The target was a permuted papain-like amidase of the YaeF/Yiix C92 family, from Clostridia, possibly just one domain of the enzyme.

Target sequence: MEQENKKVVTVFLTRYHSTFSDFIYYATGRGYTHASIAIDDENEYYYSFNIKGFRKEYPKRHKRRDKKSIIYRLSVSADSYEKIVKRIQEIDQNKEKFHYSRLGVLLCLLHIPARFKNRYFCSQFVTELLQLTGEIELDKSASLYLPNELPALLERQQCLCGIVWDSV

Starting minibinder sequence: SKRRKRERLRAILRILAALIVFFYPGDGDGDDDDDDDDEFFDDERELVELARRILSGENEDADLAELLRLIRRMMVN

Folding the sequences together gives this model.
């Protein structure tokens, strides 16, 4: 019935510098090197994976030397939103079991789809969470999306409801 | 030809071994991350050791086949 019970999920893309992300930056077509996702109303913090594992990140508190960033807002059903929330909670409650997927990044660069138990790289994590909604159409395995490919993916989705450039 | 294709595969796998070593810095790098997920960490140690052996040149063909087998074993659906 009735109700349009929609919730917003926010994807944040930026370029961070680290030894590992610099390798990815040069090995790809450049662009964004990090992806994260927020589910809170204020978008105070974002969840992702980096080489230190599962992270809760606070981009508003960091300053950006590199200002290249973009935010995508996606309007999804409450049921879809809940699936994302539950998965994030599950990982956060067991974060010592989850690690960064270095081999996953390597295989992604070689265009080989692969998943490894309890291991994720940043854009794989974001894309797999979005995939839980059933409202995001992928044209390849979630393990094959690097952060710089997420703009094209997200900009073609029906649930897209907002884009904010250079927001942080 | 079949020989050229096999030589290309060897070169690709050798590059993969080098990237694996690059992506996984050496033992005892002082990282204090816990290895509570021992099964995955042990598989990654095995992967890195195999990659180093491939790069050293010892028994390379057998080690390349083992590298592919190990990666497939680590994969999930």
């Amino acid at each position: 019935m009735e109700q349009e019970n929609k919730k917003v999920v926010t994807v944040f893309l930026t370029r961070y510098h680290s030894t590992f992300s610099d390798f990815i930056y040069y090995a790809t077509g450049r662009g964004y090197t990090h992806a994260s996702i927020a589910i809170d109303d204020e978008n105070e913090y974002y969840y992702s994976f980096n080489i230190k594992g599962f992270r809760k990140e606070y981009p508003k508190r960091h300053k950006r030397r590199d200002k290249k960033s973009i935010i995508y807002r996606l309007s999804v059903s409450a049921d879809s939103y809940e699936k994302i929330v539950k998965r994030i909670q599950e990982i956060d409650q067991n974060k010592e079991k989850f690690h960064y997927s270095r081999l996953g990044v390597l295989l992604c660069l070689l265009h080989i789809p692969a998943r490894f138990k309890n291991r994720y790289f940043c854009s794989q994590f974001v894309t797999e969470l979005l995939q839980l909604t059933g409202e995001i159409e992928l044209d390849k395995s979630a393990s094959l999306y690097l952060p710089n490919e997420l703009p094209a993916l997200l900009e073609r989705q029906q649930c897209l409801c907002g884009i904010v450039w250079d927001s942080v | 030809s079949k020989r050229r294709k096999r030589e290309r595969l060897r070169a690709i796998l050798r590059i993969l071994a080098a990237l694996i070593v690059f992506f996984y810095p050496g033992d005892g790098d002082g990282d204090d991350d816990d290895d509570d997920d021992d099964e995955f960490f042990d598989d990654e140690r095995e992967l890195v050791e195999l990659a180093r052996r491939i790069l050293s040149g010892e028994n390379e063909d057998a080690d390349l086949a083992e590298l592919l087998r190990l990666i497939r074993r680590m994969m999930v659906n």

Every structure here was computed, and every effect on binding was judged from those models rather than measured.

## Candidate 1: M75K

With M75K, the binder was predicted to grip the target less well than the baseline, our starting sequence. The swap put a positive charge in place of a flexible, greasy methionine in the binder's C-terminal loop. Neither version settled into a trustworthy pose, so we had no contacts to explain the loss.

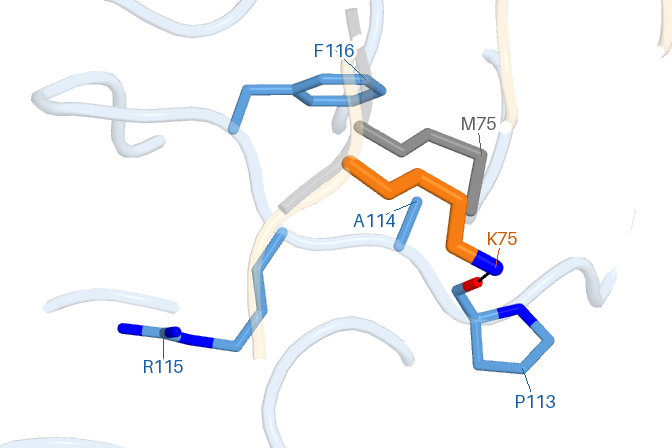
M75K beside target residues P113, A114, R115 and F116, with the old side chain in gray, the new one in orange and the target's residues in blue. In every panel, a dashed line is a polar contact in that particular model; the text goes by what most predictions agree on, which may be fewer bonds.

## Candidate 2: V76Y

We turn to the next residue in that loop, where V76Y gave a predicted loss in binding relative to the baseline. A compact, branched valine became a large aromatic ring tipped with a hydroxyl. The binder's placement remained uncertain, and whether that bulk got in the way was an open question.

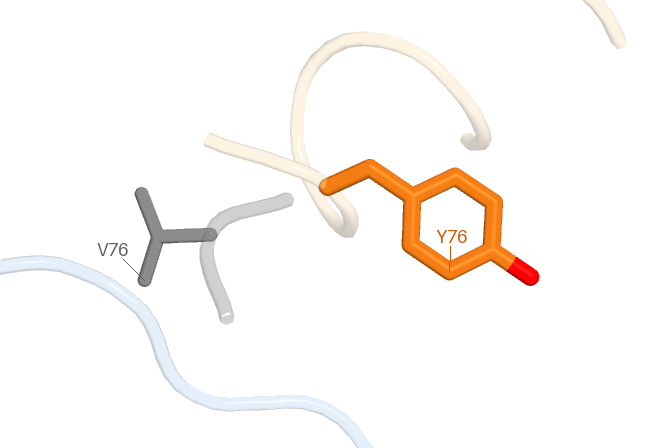
V76Y, with the old binder laid onto the new pose and no target residue near enough to draw.

## Candidate 3: V76R

When the binder took on V76R, its modelled engagement with the target was impaired. Again there was no reliable pose to inspect. Arginine and tyrosine are both larger and more polar than valine, so perhaps this loop position preferred something small and nonpolar.

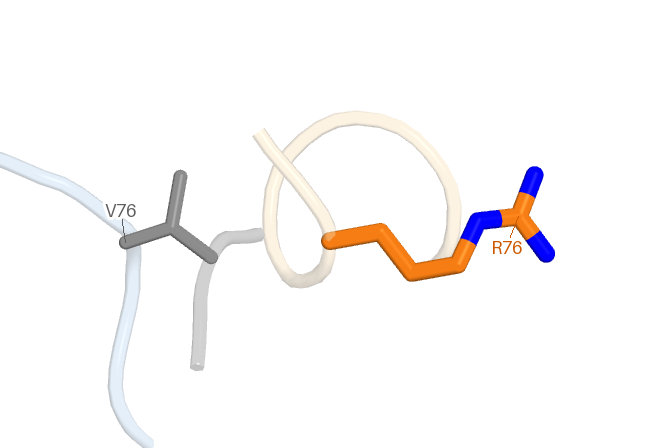
V76R, with the old binder superimposed on the new pose and no target residue within drawing range.

## Candidate 4: F23D

F23D weakened predicted binding. Here, near the end of the binder's first helix, a hydrophobic ring gave way to a short acid. Aspartate is costly to bury and poor at holding a helix together. Either might have mattered, but the models located neither residue on the target with any confidence.

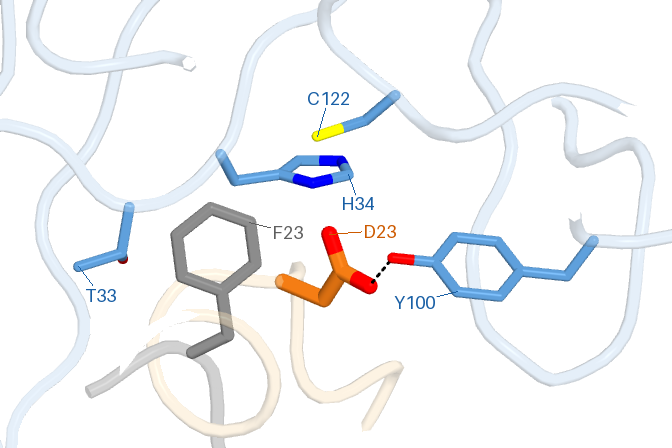
F23D, with the old binder laid onto the new pose, alongside target residues T33, H34, Y100 and C122.

## Candidate 5: L16Y

With L16Y, the binder's computed grip on the target was worse. This leucine sat within the first helix, and tyrosine brought a broader, stiffer side chain with a polar tip. That could be awkward in a snug hydrophobic site, although the poses were too uncertain to show it.

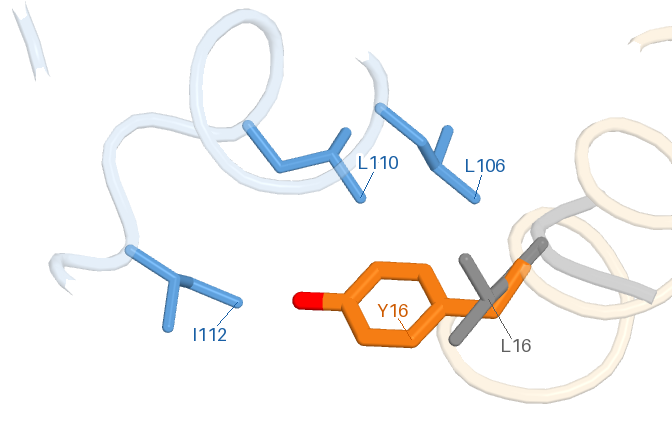
L16Y with target residues L106, L110 and I112.

## Candidate 6: D37E and M75F

For the variant carrying D37E and M75F, the predicted result was a loss against the baseline. One swap lengthened an acid in the binder's long acidic loop, and the other replaced the C-terminal loop's methionine with a rigid ring. With two changes and no dependable pose, we could not assign the loss to either.

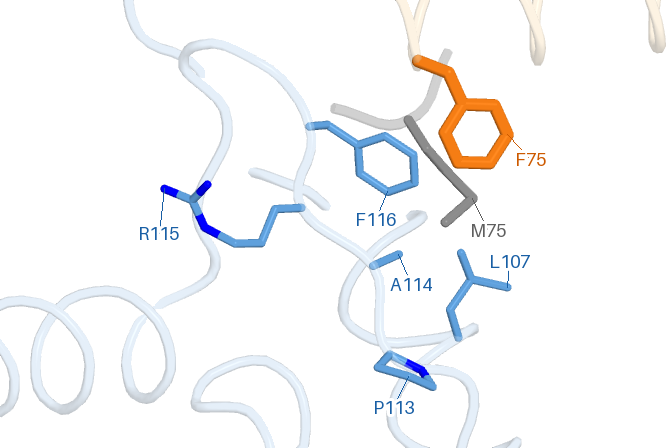
M75F with target residues L107, P113, A114, R115 and F116.

## Candidate 7: D33E

With D33E in place, engagement with the target was expected to be roughly preserved. The swap kept the charge in the acidic loop and added one methylene. The aspartate had no reliable placement, and the glutamate made no lasting contact with the target, so the extra reach apparently bought nothing. The baseline stayed as it was.

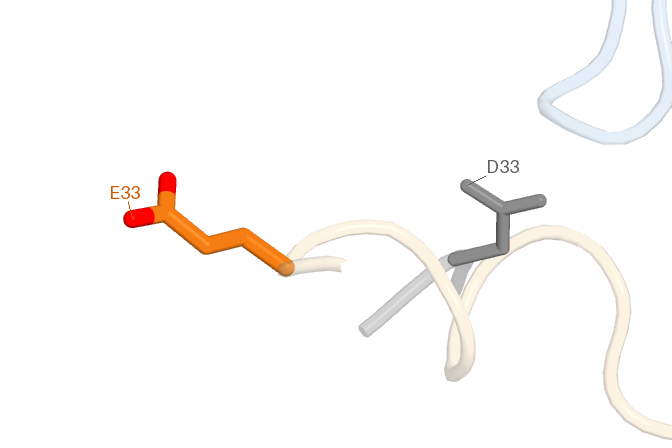
D33E, with the old binder laid onto the new pose and no target residue close enough to show.

## Candidate 8: E39D

E39D had little effect on predicted binding and was not kept. This was the reverse chemistry, shortening an acid, this time in the binder's second helix. The pose was unresolved before and after, leaving no sign that the length of this side chain mattered.

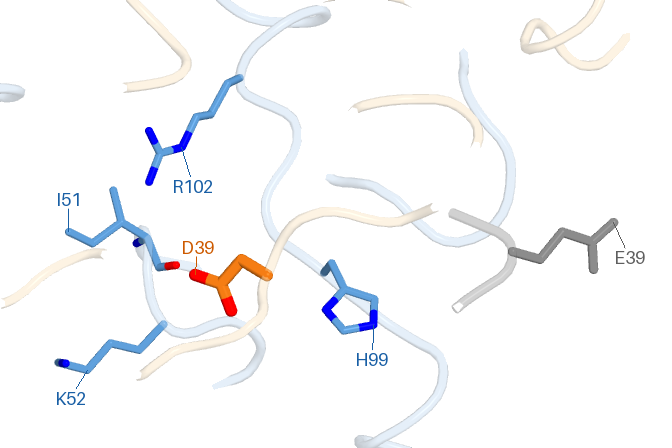
E39D, with the old binder overlaid on the new pose, near target residues I51, K52, H99 and R102.

## Candidate 9: F23L and E44S

With F23L and E44S together, the binder was predicted to hold the target about as well as before. Leucine kept position 23 in the first helix hydrophobic, while serine removed a charge from the second helix. No convincing pose emerged. Both swaps might have been harmless, or they might have offset each other, and neither went forward.

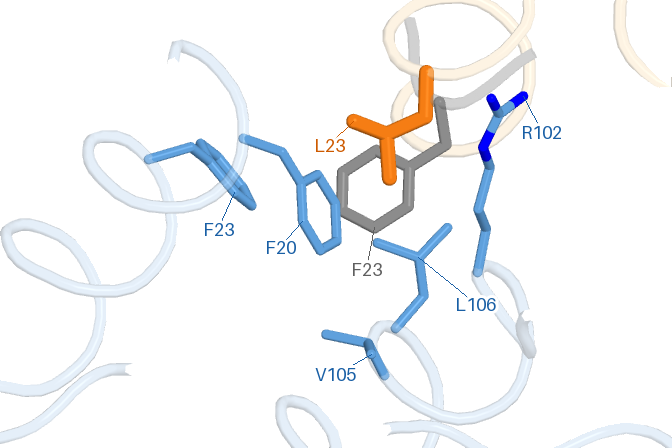
F23L with target residues F20, F23, R102, V105 and L106.

## Candidate 10: D34N and F40Y

For D34N paired with F40Y, the binding prediction came out about level with the baseline. The first swap neutralized an acid in the long loop, and the second added a hydroxyl to a ring in the second helix. Both largely preserved shape. The complex remained poorly defined, and we still had the starting sequence as our baseline.

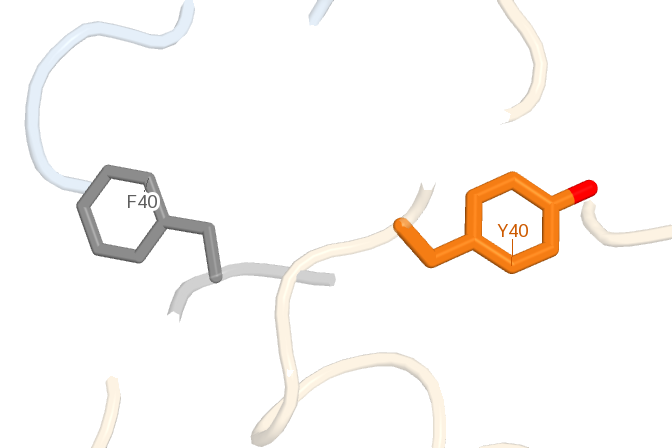
F40Y, with the old binder laid onto the new pose and no target residue near enough to include.

## Candidate 11: F23D and F40D

Once the binder took on F23D and F40D, its predicted engagement was impaired. The first and second helices each lost an aromatic ring and gained a negative charge, in a binder already rich in acids. There were no trustworthy contacts to read. Since F23D had fared worse on its own, this told us little about F40D.

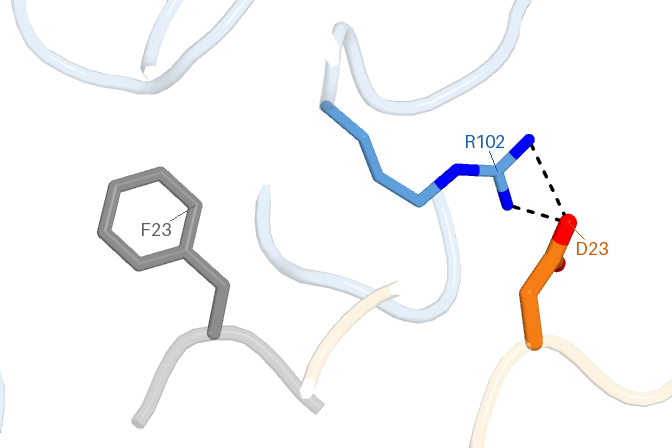
F23D, with the old binder superimposed on the new pose, beside target residue R102.

## Candidate 12: M74W

M74W weakened binding in the prediction. At the end of the binder's third helix, a methionine that could bend to fit its surroundings became a large, rigid tryptophan. Extra hydrophobic bulk evidently did not help, though without a settled pose a poor fit was only a guess.

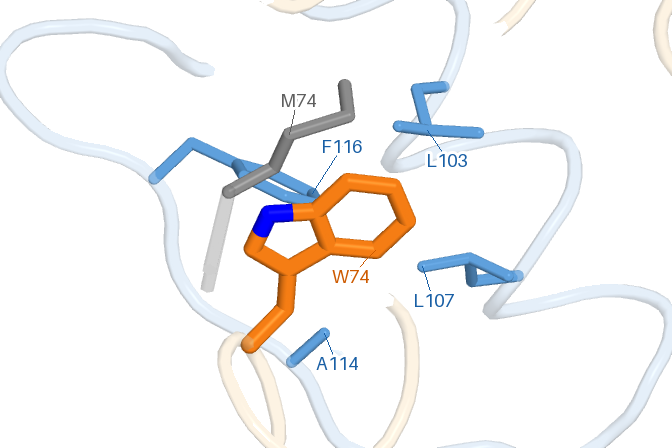
M74W, with the old binder laid onto the new pose, among target residues L103, L107, A114 and F116.

## Candidate 13: L16Q

With L16Q, the modelled grip on the target loosened. Glutamine is near leucine in size and comfortable in a helix, but it ends in a polar amide. The pose was again doubtful. Taken with L16Y, the result suggested that this first-helix position preferred a purely aliphatic side chain.

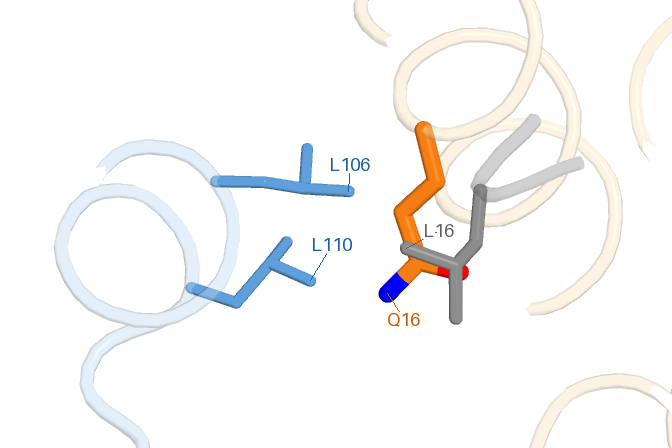
L16Q next to target residues L106 and L110.

## Candidate 14: F23V and D36E

For the variant with F23V and D36E, the predicted result was a gain over the baseline, and now we had a pose to read. The binder's V23 nestled against target residues F20, F23 and L106, and its backbone hydrogen-bonded to the target's R102. E36, in the acidic loop, made no persistent contact.

A compact hydrophobe plausibly suited that greasy patch, and aspartate's poor showing fitted the idea. But leucine had brought no gain when paired with E44S, so hydrophobicity alone was not a full explanation. Neither new swap was tried by itself, so the credit belonged to the pair, and both entered the baseline.

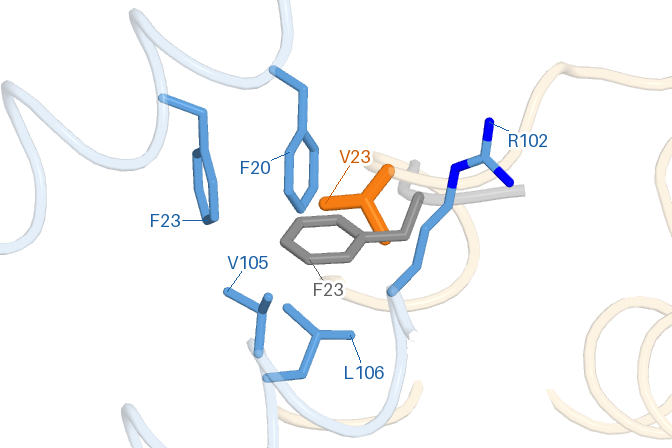
The binder's F23V with target residues F20, F23, R102, V105 and L106.

## Candidate 15: F40Y

When this baseline took on F40Y, its expected engagement was more or less preserved. In this comparison the second helix's phenylalanine had no consistent contact with the target, and tyrosine only grazed the target's R119. The hydroxyl seemed to add nothing useful, so phenylalanine stayed.

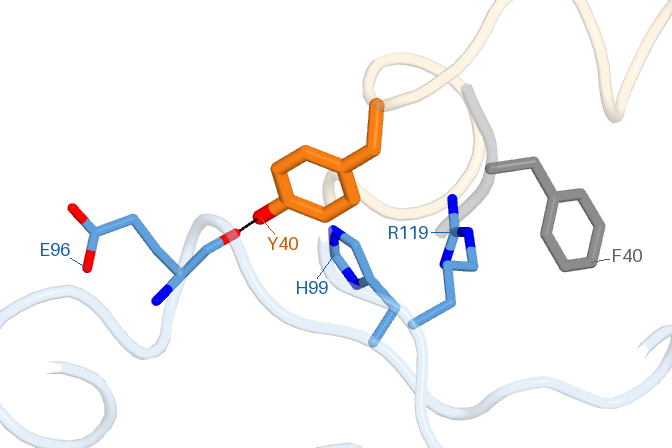
F40Y, with the old binder laid onto the new pose, near target residues E96, H99 and R119.

## Candidate 16: D43A

D43A improved predicted binding and joined the baseline. Neither the aspartate nor the alanine kept steady contact with the target, so contacts did not explain the gain. Alanine favors a helix far more than aspartate does, and the swap also removed a charge from a crowded acidic stretch. It may have helped indirectly, by steadying the binder's second helix.

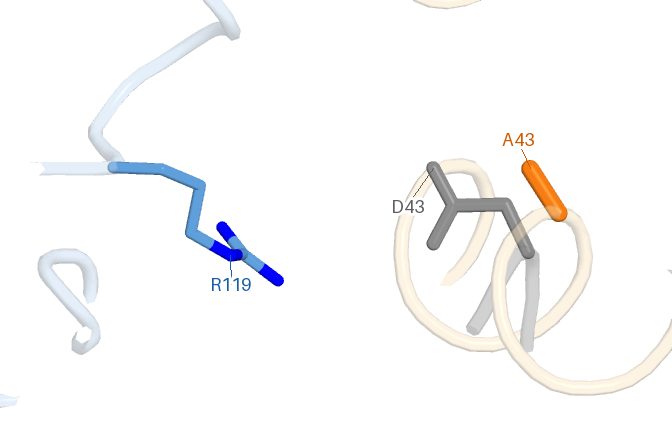
D43A with target residue R119.

## Candidate 17: F22K

With F22K, the binder was predicted to grip the target better, and the swap was kept. The first helix's phenylalanine had rested against the target's F23, and lysine did the same, so the gain came with no new partner. Lysine's hydrocarbon stem can lie along a ring while its charged tip stays in water, which may have suited a spot at the rim of a hydrophobic patch.

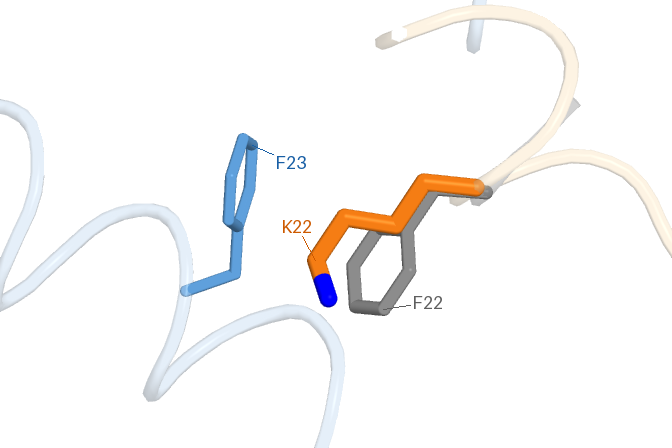
The binder's F22K beside target residue F23.

## The overall best design

That last baseline was the best design, carrying F22K, F23V, D36E and D43A. Its predicted binding was far better than that of the start, and its interface was modelled with confidence.

Final sequence: SKRRKRERLRAILRILAALIVKVYPGDGDGDDDDDEDDEFFDAERELVELARRILSGENEDADLAELLRLIRRMMVN

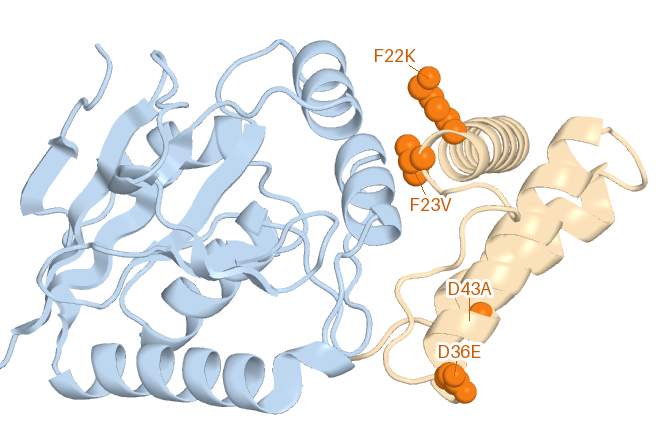
The whole final complex, with the target in pale blue, the binder in pale orange and the side chains that differ from the start as orange spheres.

## What the predictions favored

The predictions favored a largely aliphatic first helix laid against the target's hydrophobic helices. The binder's L16 met target L106, L107 and L110, its L19 met F23 and L106, and its I20 met L106. Binder V23 covered target F20, F23 and L106 and made a backbone hydrogen bond to R102, while lysine served better than phenylalanine at position 22. Just beyond the helix, binder Y24 leaned on target R102 and hydrogen-bonded to the backbone of L103.

Further along, the models paired an acid and two rings with the target's loops. Binder D38 formed a salt bridge with target R119, binder F40 now lay against F116 and R119, and binder F41 against H99. The binder's L47 added a hydrophobic contact with target L103. Of these positions only 40 was varied, so the others described the model without being tested preferences.

At the C-terminus, the predictions favored keeping two flexible methionines and a small valine. Binder M74 contacted target L103 and F116, and binder M75 contacted A114 and F116. Binder V76 lay along target R115, F116 and K117, with a backbone-to-backbone hydrogen bond to R115, and binder N77 also made a backbone hydrogen bond to R115.

The swaps to avoid were tyrosine or glutamine at binder position 16, aspartate at 23, tryptophan at 74, lysine at 75, and tyrosine or arginine at 76, all judged before there was a reliable pose. Overall, the predictions favored modestly sized hydrophobes on the target's greasy surfaces, charges placed where they could plausibly reach water or a partner, and a helix-friendly alanine at position 43.